The target is a type II toxin-antitoxin system HicB family antitoxin from Bacillota.

Target sequence: MDRNIMFYAVFDYDDDPISIYFPDLPGCFSCGSSTEEAMTMAKEALDLYLEDMKEDEIPRANPYEEIKAKGLNQRIFPIKTSRKR

Starting nanobody, numbered sequentially along the chain: DVQLVESGGGLVQPGGSLRLSCAASGRTFSTYAMGWFRQAPGKEREFIGAISWNGGITYYAVSEKGRFTISRDNSKNTLYLQMNSLRPEDTAVYYCAAQRRYGNVQRESRYDYWGQGTLVTVSS

Modelled complex:
């Protein structure tokens, strides 16, 4: 099985450091000082968030089209976990 | 490294309100996500809620919906918990905690720094 679990993260560049949250994962936050760091921190946060979940407890990720950026300085990135379904 | 000290606990009547403070000292309070936990006598410590480093995102345990509000003031290095409509079952020692590694803010094992706690007693 080579499907990796993926969730979209919202990066908010109005914040310094950049703030990160996952719309589909309540309580999964992070931050980073640059986009490169924020991508790394988002993956770490996602992996830690899912570490305690059984496979049937993992929420379904909404598709990109249903994720709404709330301002001009928000960007949406796909974040893949090391975990597989 | 951050040191955390809770204050504002005490005796309050049912239906009353109380605001707890968590004063941080040491390095870079503004880089931590902060959480509030409580432990009633004879029970496991339970998560109340958490707030992101800049205050922009809050998350609350389902059981505390609507009665408690978390805020922070990074210029004063202080975290707050406003508790309204208090009930006897809210009697507990309340702890603030900080985590550097964001992820699952509900899991106490992810918090690196803890205060010593402040006692809240709700009784007539």
């Amino acid at each position: 099985m080579d499907r990796n679990i993926m969730f979209y993260a919202v990066f908010d560049y109005d914040d310094d450091p950049i703030s990160i949250y996952f719309p589909d994962l309540p309580g999964c936050f992070s931050c980073g000082s640059s986009t490169e760091e924020a991508m790394t921190m988002a993956k770490e946060a996602l992996d830690l968030y899912l570490e305690d979940m059984k496979e049937d407890e993992i929420p379904r990720a909404n598709p990109y089209e249903e994720i709404k950026a709330k301002g001009l300085n928000q960007r949406i990135f796909p974040i893949k976990t090391s975990r597989k379904r | 490294d951050v040191q955390l000290v809770e204050s504002g606990g005490g005796l309050v009547q049912p239906g009353g309100s109380l605001r707890l403070s968590c004063a941080a000292s040491g390095r870079t309070f503004s880089t931590y996500a902060m959480g509030w936990f409580r432990q009633a006598p004879g029970k496991e410590r339970e998560f109340i809620g958490a707030i992101s480093w800049n205050g922009g995102i809050t998350y609350y345990a389902v059981s505390e919906k609507g009665r408690f509000t978390i805020s922070r003031d990074n210029s004063k290095n202080t975290l707050y918990l406003q508790m309204n409509s208090l009930r006897p079952e809210d009697t507990a020692v309340y702890y603030c905690a900080a985590q550097r590694r964001y992820g699952n803010v509900q899991r106490e094992s992810r918090y690196d720094y803890w205060g010593q706690g402040t006692l809240v007693t709700v009784s007539s």

All structures and effects on binding described here are computed predictions, not laboratory measurements.

## Step 1: Methionine in CDR3

The binder's Tyr102, in CDR3, rests against target residues Phe29, Ser30 and Cys31. What does Tyr102→Met do?

Result: Predicted binding is reduced, so the starting design remains the parent, the best design so far. The variant has no reliable pose, which suggests that this arrangement of the interface depends on the tyrosine.

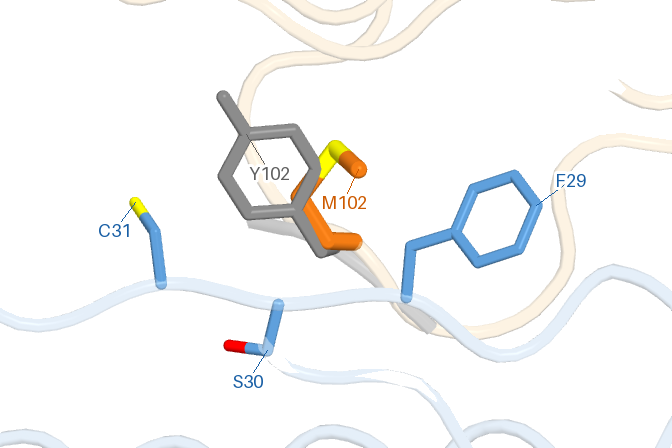
Tyr102→Met beside target Phe29, Ser30 and Cys31, with the old side chain in gray, the new one in orange and target residues in blue. Throughout, dashed lines are the polar contacts of just the one model drawn; a bond that most other predictions lack is treated as absent in the text.

## Step 2: An acid at 102

What if Tyr102→Asp puts a charge beside the same target residues, Phe29, Ser30 and Cys31?

Result: The modelled interface deteriorates, and the parent stays. The binder's placement is uncertain, perhaps because a short, charged side chain cannot replace the ring's packing.

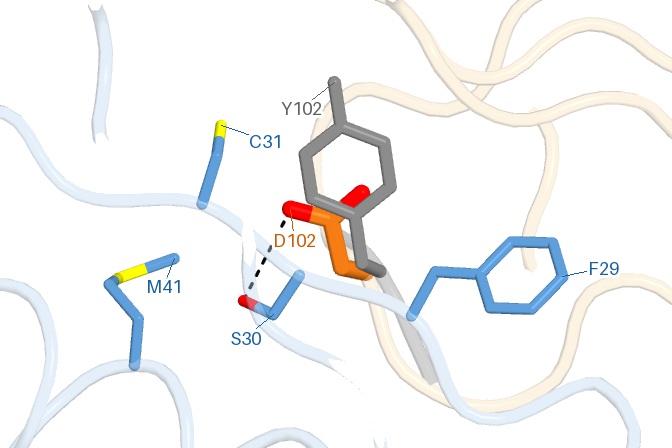
Tyr102→Asp near target Phe29, Ser30, Cys31 and Met41.

## Step 3: Polar contacts

The binder's Asn54 (CDR2) hydrogen-bonds to target Asp15, and its Arg110 (CDR3) forms a salt bridge with target Glu51. How do Asn54→Lys and Arg110→Ile fare together?

Result: The predicted effect is negative, and neither is kept. No dependable pose emerges. Losing either polar contact could be responsible.

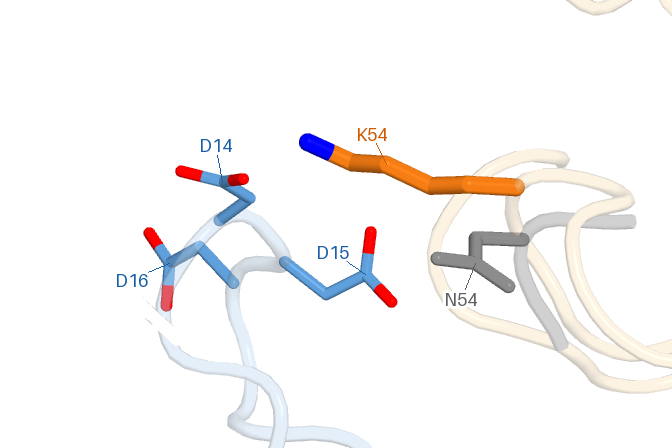
Asn54→Lys beside target Asp14, Asp15 and Asp16.

## Step 4: Tryptophan and arginines

The binder's Trp53 (CDR2) lies against target Asp15, Asp16, Pro17 and Cys31, while its Arg101 (CDR3) and Arg110 pair with target Glu44 and Glu51. What follows from Trp53→Leu, Arg101→Gln and Arg110→Tyr?

Result: The trio is predicted to diminish binding and is dropped. The binder cannot be placed with confidence, possibly because a broad ring and the salt bridges disappear at once.

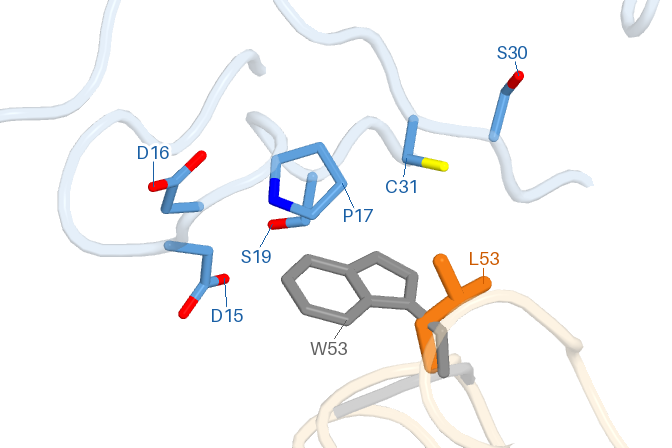
Trp53→Leu, overlaid on the parent's pose, near target Asp15, Asp16, Pro17 and Cys31.

## Step 5: Along CDR3

The binder's Gly103 makes a backbone-to-backbone hydrogen bond with target Phe29, and its Arg107 forms a salt bridge with target Asp52. What happens with Gly103→Leu and Arg107→Asn?

Result: Predicted binding is reduced, and the parent stands. The pose is unresolved. Leucine may crowd the backbone pairing, and neutral asparagine cannot form a salt bridge.

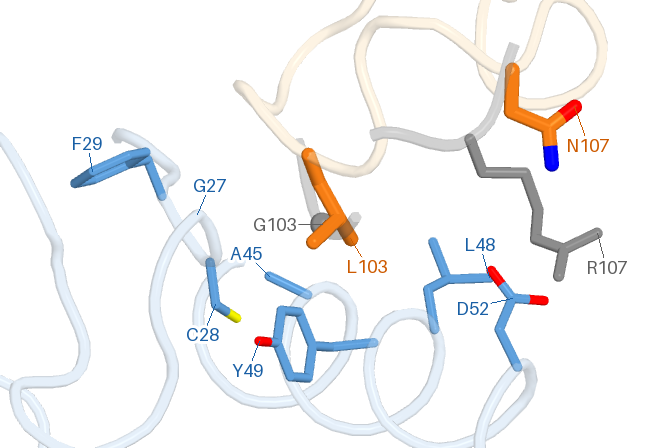
Gly103→Leu and Arg107→Asn among target Gly27, Phe29, Leu48, Tyr49 and Asp52.

## Step 6: Across CDR2 and CDR3

The binder's Ser52 (CDR2) only grazes target Phe29, its Gln106 (CDR3) brushes target Pro26, and its Arg110 pairs with target Glu51. What do Ser52→Met, Gln106→Tyr and Arg110→His bring?

Result: The modelled interface improves, making this the new parent. Met52 presses on target Phe29, Tyr106 covers target Pro26 and Gly27, and His110 meets target Leu48.

The pose also shifts. Binder Ala33 and Gln99 reach target Phe29, and binder Asn54 settles against target Asp15, while Trp53 leaves the target's Asp15–Pro17 loop. Better burial of nonpolar surface is a likely reason for the gain, though no single swap can take the credit.

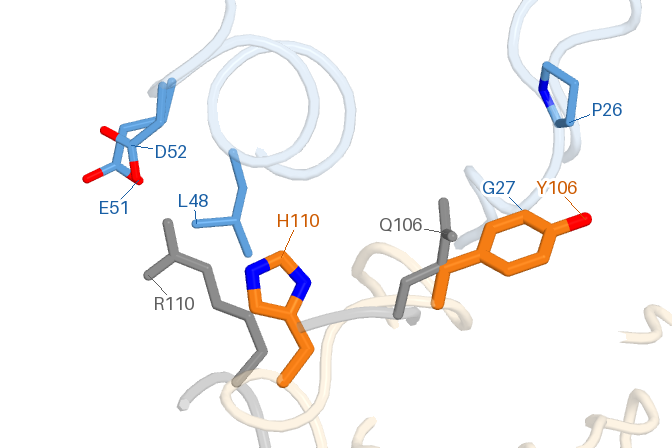
Arg110→His and Gln106→Tyr with target Pro26, Gly27, Leu48 and Glu51.

## Step 7: Rings to chains

The binder's Trp53 now touches target Ser19, Phe29 and Cys31, and its Tyr102 touches target Ser30, Met41, Ala45 and Leu48. How do Trp53→Leu and Tyr102→Met play out here?

Result: Predicted binding is greatly improved, and both swaps carry forward. Leu53 sits on target Phe29 and Cys31, while Met102 fits against target Ser30 and the helix residues Met41, Glu44 and Ala45. Both swaps appeared in losing variants earlier, so the shifted pose may have changed what fits.

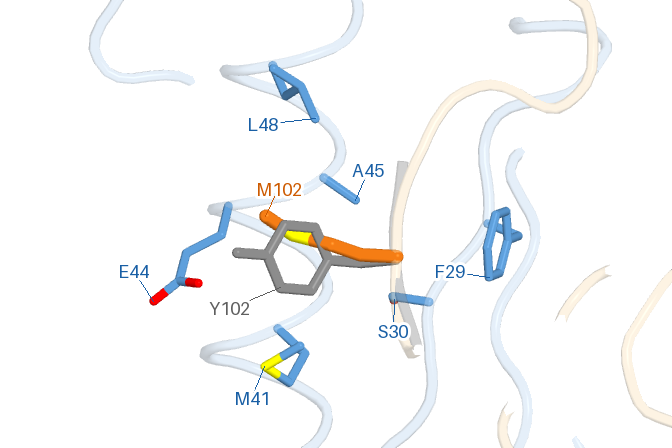
Tyr102→Met against target Ser30, Met41, Glu44 and Ala45.

## Step 8: Revisiting tyrosine

With binder Met102 lying against target Ser30, Met41, Glu44 and Ala45, what does Met102→Tyr do alone?

Result: The modelled interface deteriorates sharply, so Met102 stays. Tyrosine touches target Ser30, Cys31 and Met41, and the pose moves. Binder Thr31 loses target Pro17, binder Leu53 loses target Phe29, and binder Asn54 switches its hydrogen bond from target Asp15 to the Asp16 backbone. In this parent, flexible methionine probably follows the helix surface better than a rigid ring.

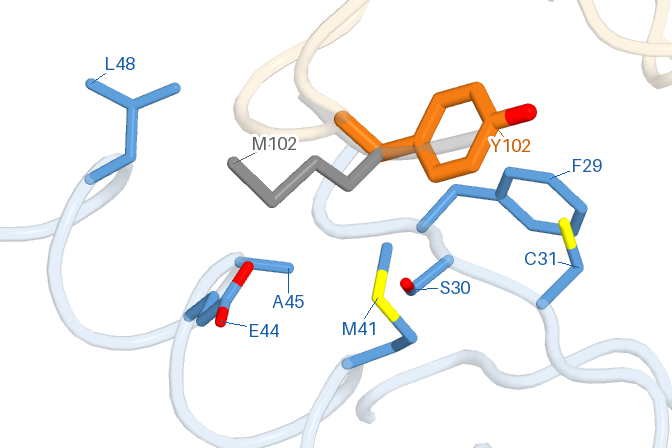
Met102→Tyr among target Ser30, Cys31, Met41, Glu44 and Ala45.

## Step 9: Isoleucine at 99

The binder's Gln99, in CDR3, leans on target Phe29. What is the effect of Gln99→Ile?

Result: The swap is predicted to boost binding and joins the parent. Ile99 touches the same residue, and its hydrocarbon side chain likely suits the aromatic ring better than a polar amide does.

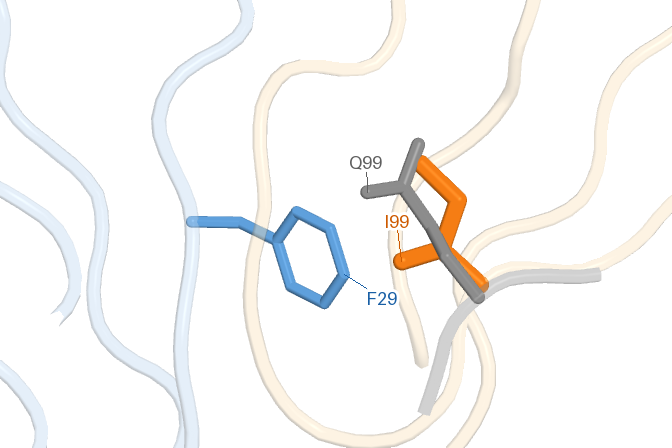
Gln99→Ile next to target Phe29.

## Step 10: Either side of Met102

The binder's Arg101 now rests on target Cys31 and shares a backbone hydrogen bond with it, as binder Gly103 does with target Phe29. What comes of Arg101→Lys and Gly103→Glu?

Result: The predicted effect is strongly negative, and the pair is discarded. There is no trustworthy pose. Glutamate may not fit where glycine brings the backbones together, but the swaps are not tested separately.

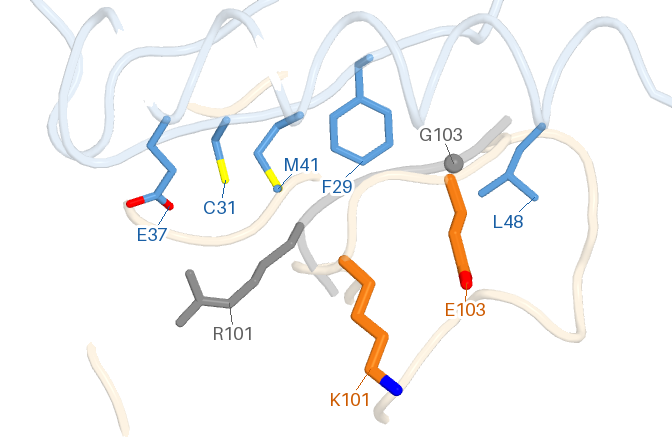
Gly103→Glu and Arg101→Lys near target Phe29, Cys31, Met41 and Leu48.

## Step 11: Valine and histidine

The binder's Ala33 (CDR1) touches target Phe29, and its Arg107 pairs with target Asp52. What about Ala33→Val with Arg107→His?

Result: Predicted binding is reduced, leaving the parent in place. Val33 still meets target Phe29, but His107 finds no lasting partner. Binder Leu53 and Arg101 lose their packing against target Cys31, and binder Tyr59 loses target Pro26. The missing salt bridge or valine's extra bulk could explain the decline.

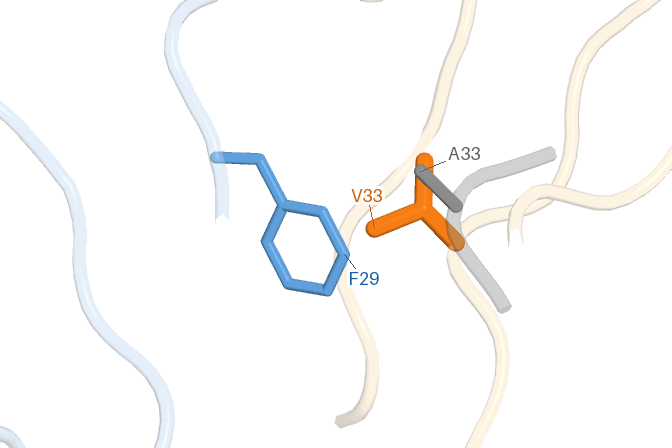
Ala33→Val beside target Phe29.

## Step 12: An isomer and a ring

The binder's Ile57 (CDR2) contacts target Tyr21, and its Met102 contacts target Ser30, Met41, Glu44 and Ala45. How do Ile57→Leu and Met102→His compare?

Result: The modelled interface deteriorates, and neither is adopted. Leu57 keeps target Tyr21, while His102 loses target Met41 and retains the other partners. The more polar histidine may suit this spot less well, though Leu57 could contribute.

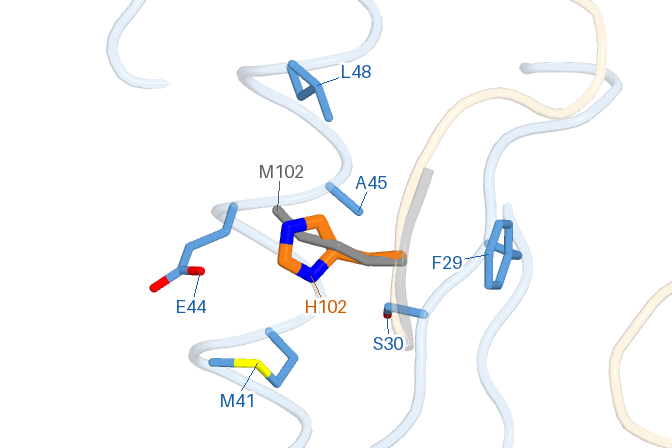
Met102→His with target Ser30, Met41, Glu44 and Ala45.

## Step 13: Phenylalanine, lysine and arginine

Target Phe29 and Cys31 support the binder's Leu53 and make backbone bonds with its Gly103 and Arg101, respectively. What do Leu53→Phe, Arg101→Lys and Gly103→Arg do?

Result: They are predicted to diminish binding severely, so the parent holds. No clear pose forms, as with each earlier replacement of Gly103. That hints at crowding, although other swaps always accompany it.

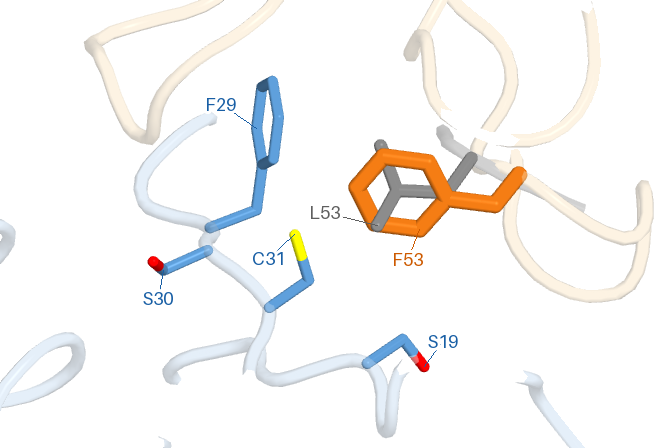
Leu53→Phe near target Ser19, Phe29, Ser30 and Cys31.

## Step 14: Valine at 53

The binder's Leu53 spans target Phe29 and Cys31. What changes with Leu53→Val?

Result: The predicted effect is negative, and leucine stays. Val53 touches only target Phe29. Packing also lapses between binder Arg101 and target Cys31, and between binder Val105 and target Phe29. Valine seems too short to fill the space.

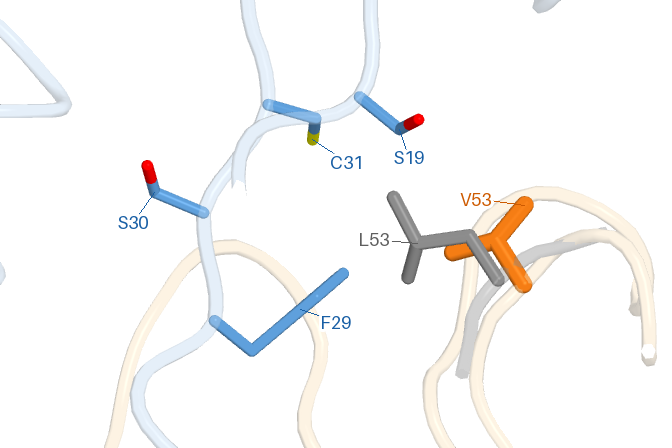
Leu53→Val beside target Ser19, Phe29, Ser30 and Cys31.

## Step 15: Glycine at 101

The binder's Arg101 meets target Cys31 through both packing and a backbone hydrogen bond. What does Arg101→Gly do?

Result: Predicted binding is essentially unchanged, and the parent is retained. Gly101 loses the packing but keeps the hydrogen bond, suggesting that the backbone does most of the work here.

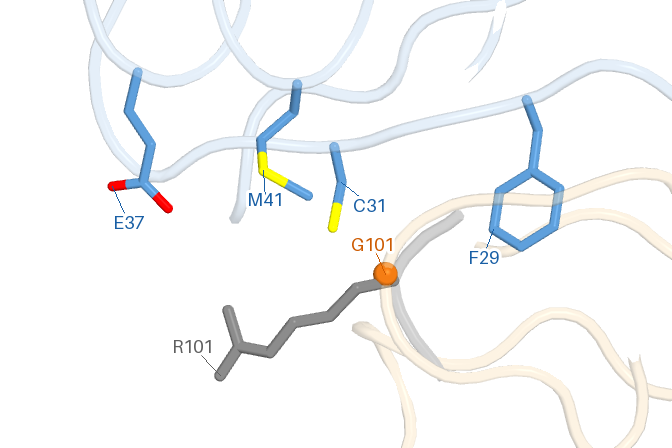
Arg101→Gly near target Phe29, Cys31, Glu37 and Met41.

## Step 16: Resizing CDR3 side chains

The binder's Arg101 bonds to target Cys31, and its Asn104 touches target Tyr49. Its Val105 lies on target Gly27 and Phe29, with a backbone bond to that glycine. How do Arg101→Ala, Asn104→Ser and Val105→Tyr fare?

Result: Predicted binding is greatly reduced, and the swaps are dropped. The pose is too uncertain for contacts to explain why. Since position 101 tolerates glycine, the other swaps are likelier causes.

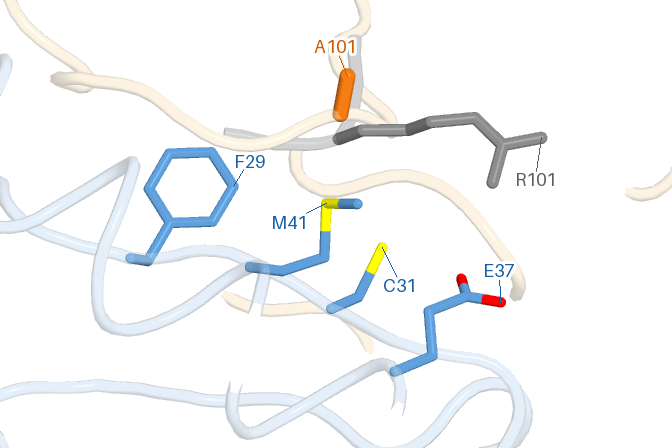
Arg101→Ala with target Phe29, Cys31, Glu37 and Met41.

## The best design

The best design carries Ser52→Met, Trp53→Leu, Gln99→Ile, Tyr102→Met, Gln106→Tyr and Arg110→His. Its interface is confidently modelled, and predicted binding is greatly improved over the start.

Final sequence: DVQLVESGGGLVQPGGSLRLSCAASGRTFSTYAMGWFRQAPGKEREFIGAIMLNGGITYYAVSEKGRFTISRDNSKNTLYLQMNSLRPEDTAVYYCAAIRRMGNVYRESHYDYWGQGTLVTVSS

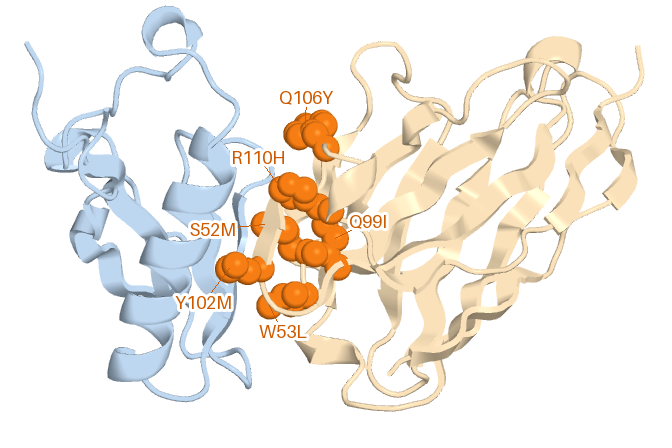
The final complex, with the target in pale blue, the binder in pale orange and side chains that differ from the start as orange spheres.

## What this target wants

The predictions favor nonpolar side chains around target Phe29, supplied by the binder's Ala33, Met52, Leu53, Ile99 and Val105. Isoleucine does better than glutamine at 99, and leucine better than valine at 53. In the final pose, flexible Met102 is strongly preferred to tyrosine against the target helix, although the starting design prefers the reverse.

Binder positions 101, 103 and 105 make backbone hydrogen bonds with target Cys31, Phe29 and Gly27, and the side chain at 101 appears dispensable. Around this core, the favored design sets its Asn54 against target Asp15, Tyr106 against target Pro26 and Gly27, Arg107 against target Asp52, and His110 against target Leu48.

The predictions disfavor variants that replace the binder's Gly103, enlarge its Val105 or give up its Arg107 salt bridge, though each of these cautions rests on swaps made in combination.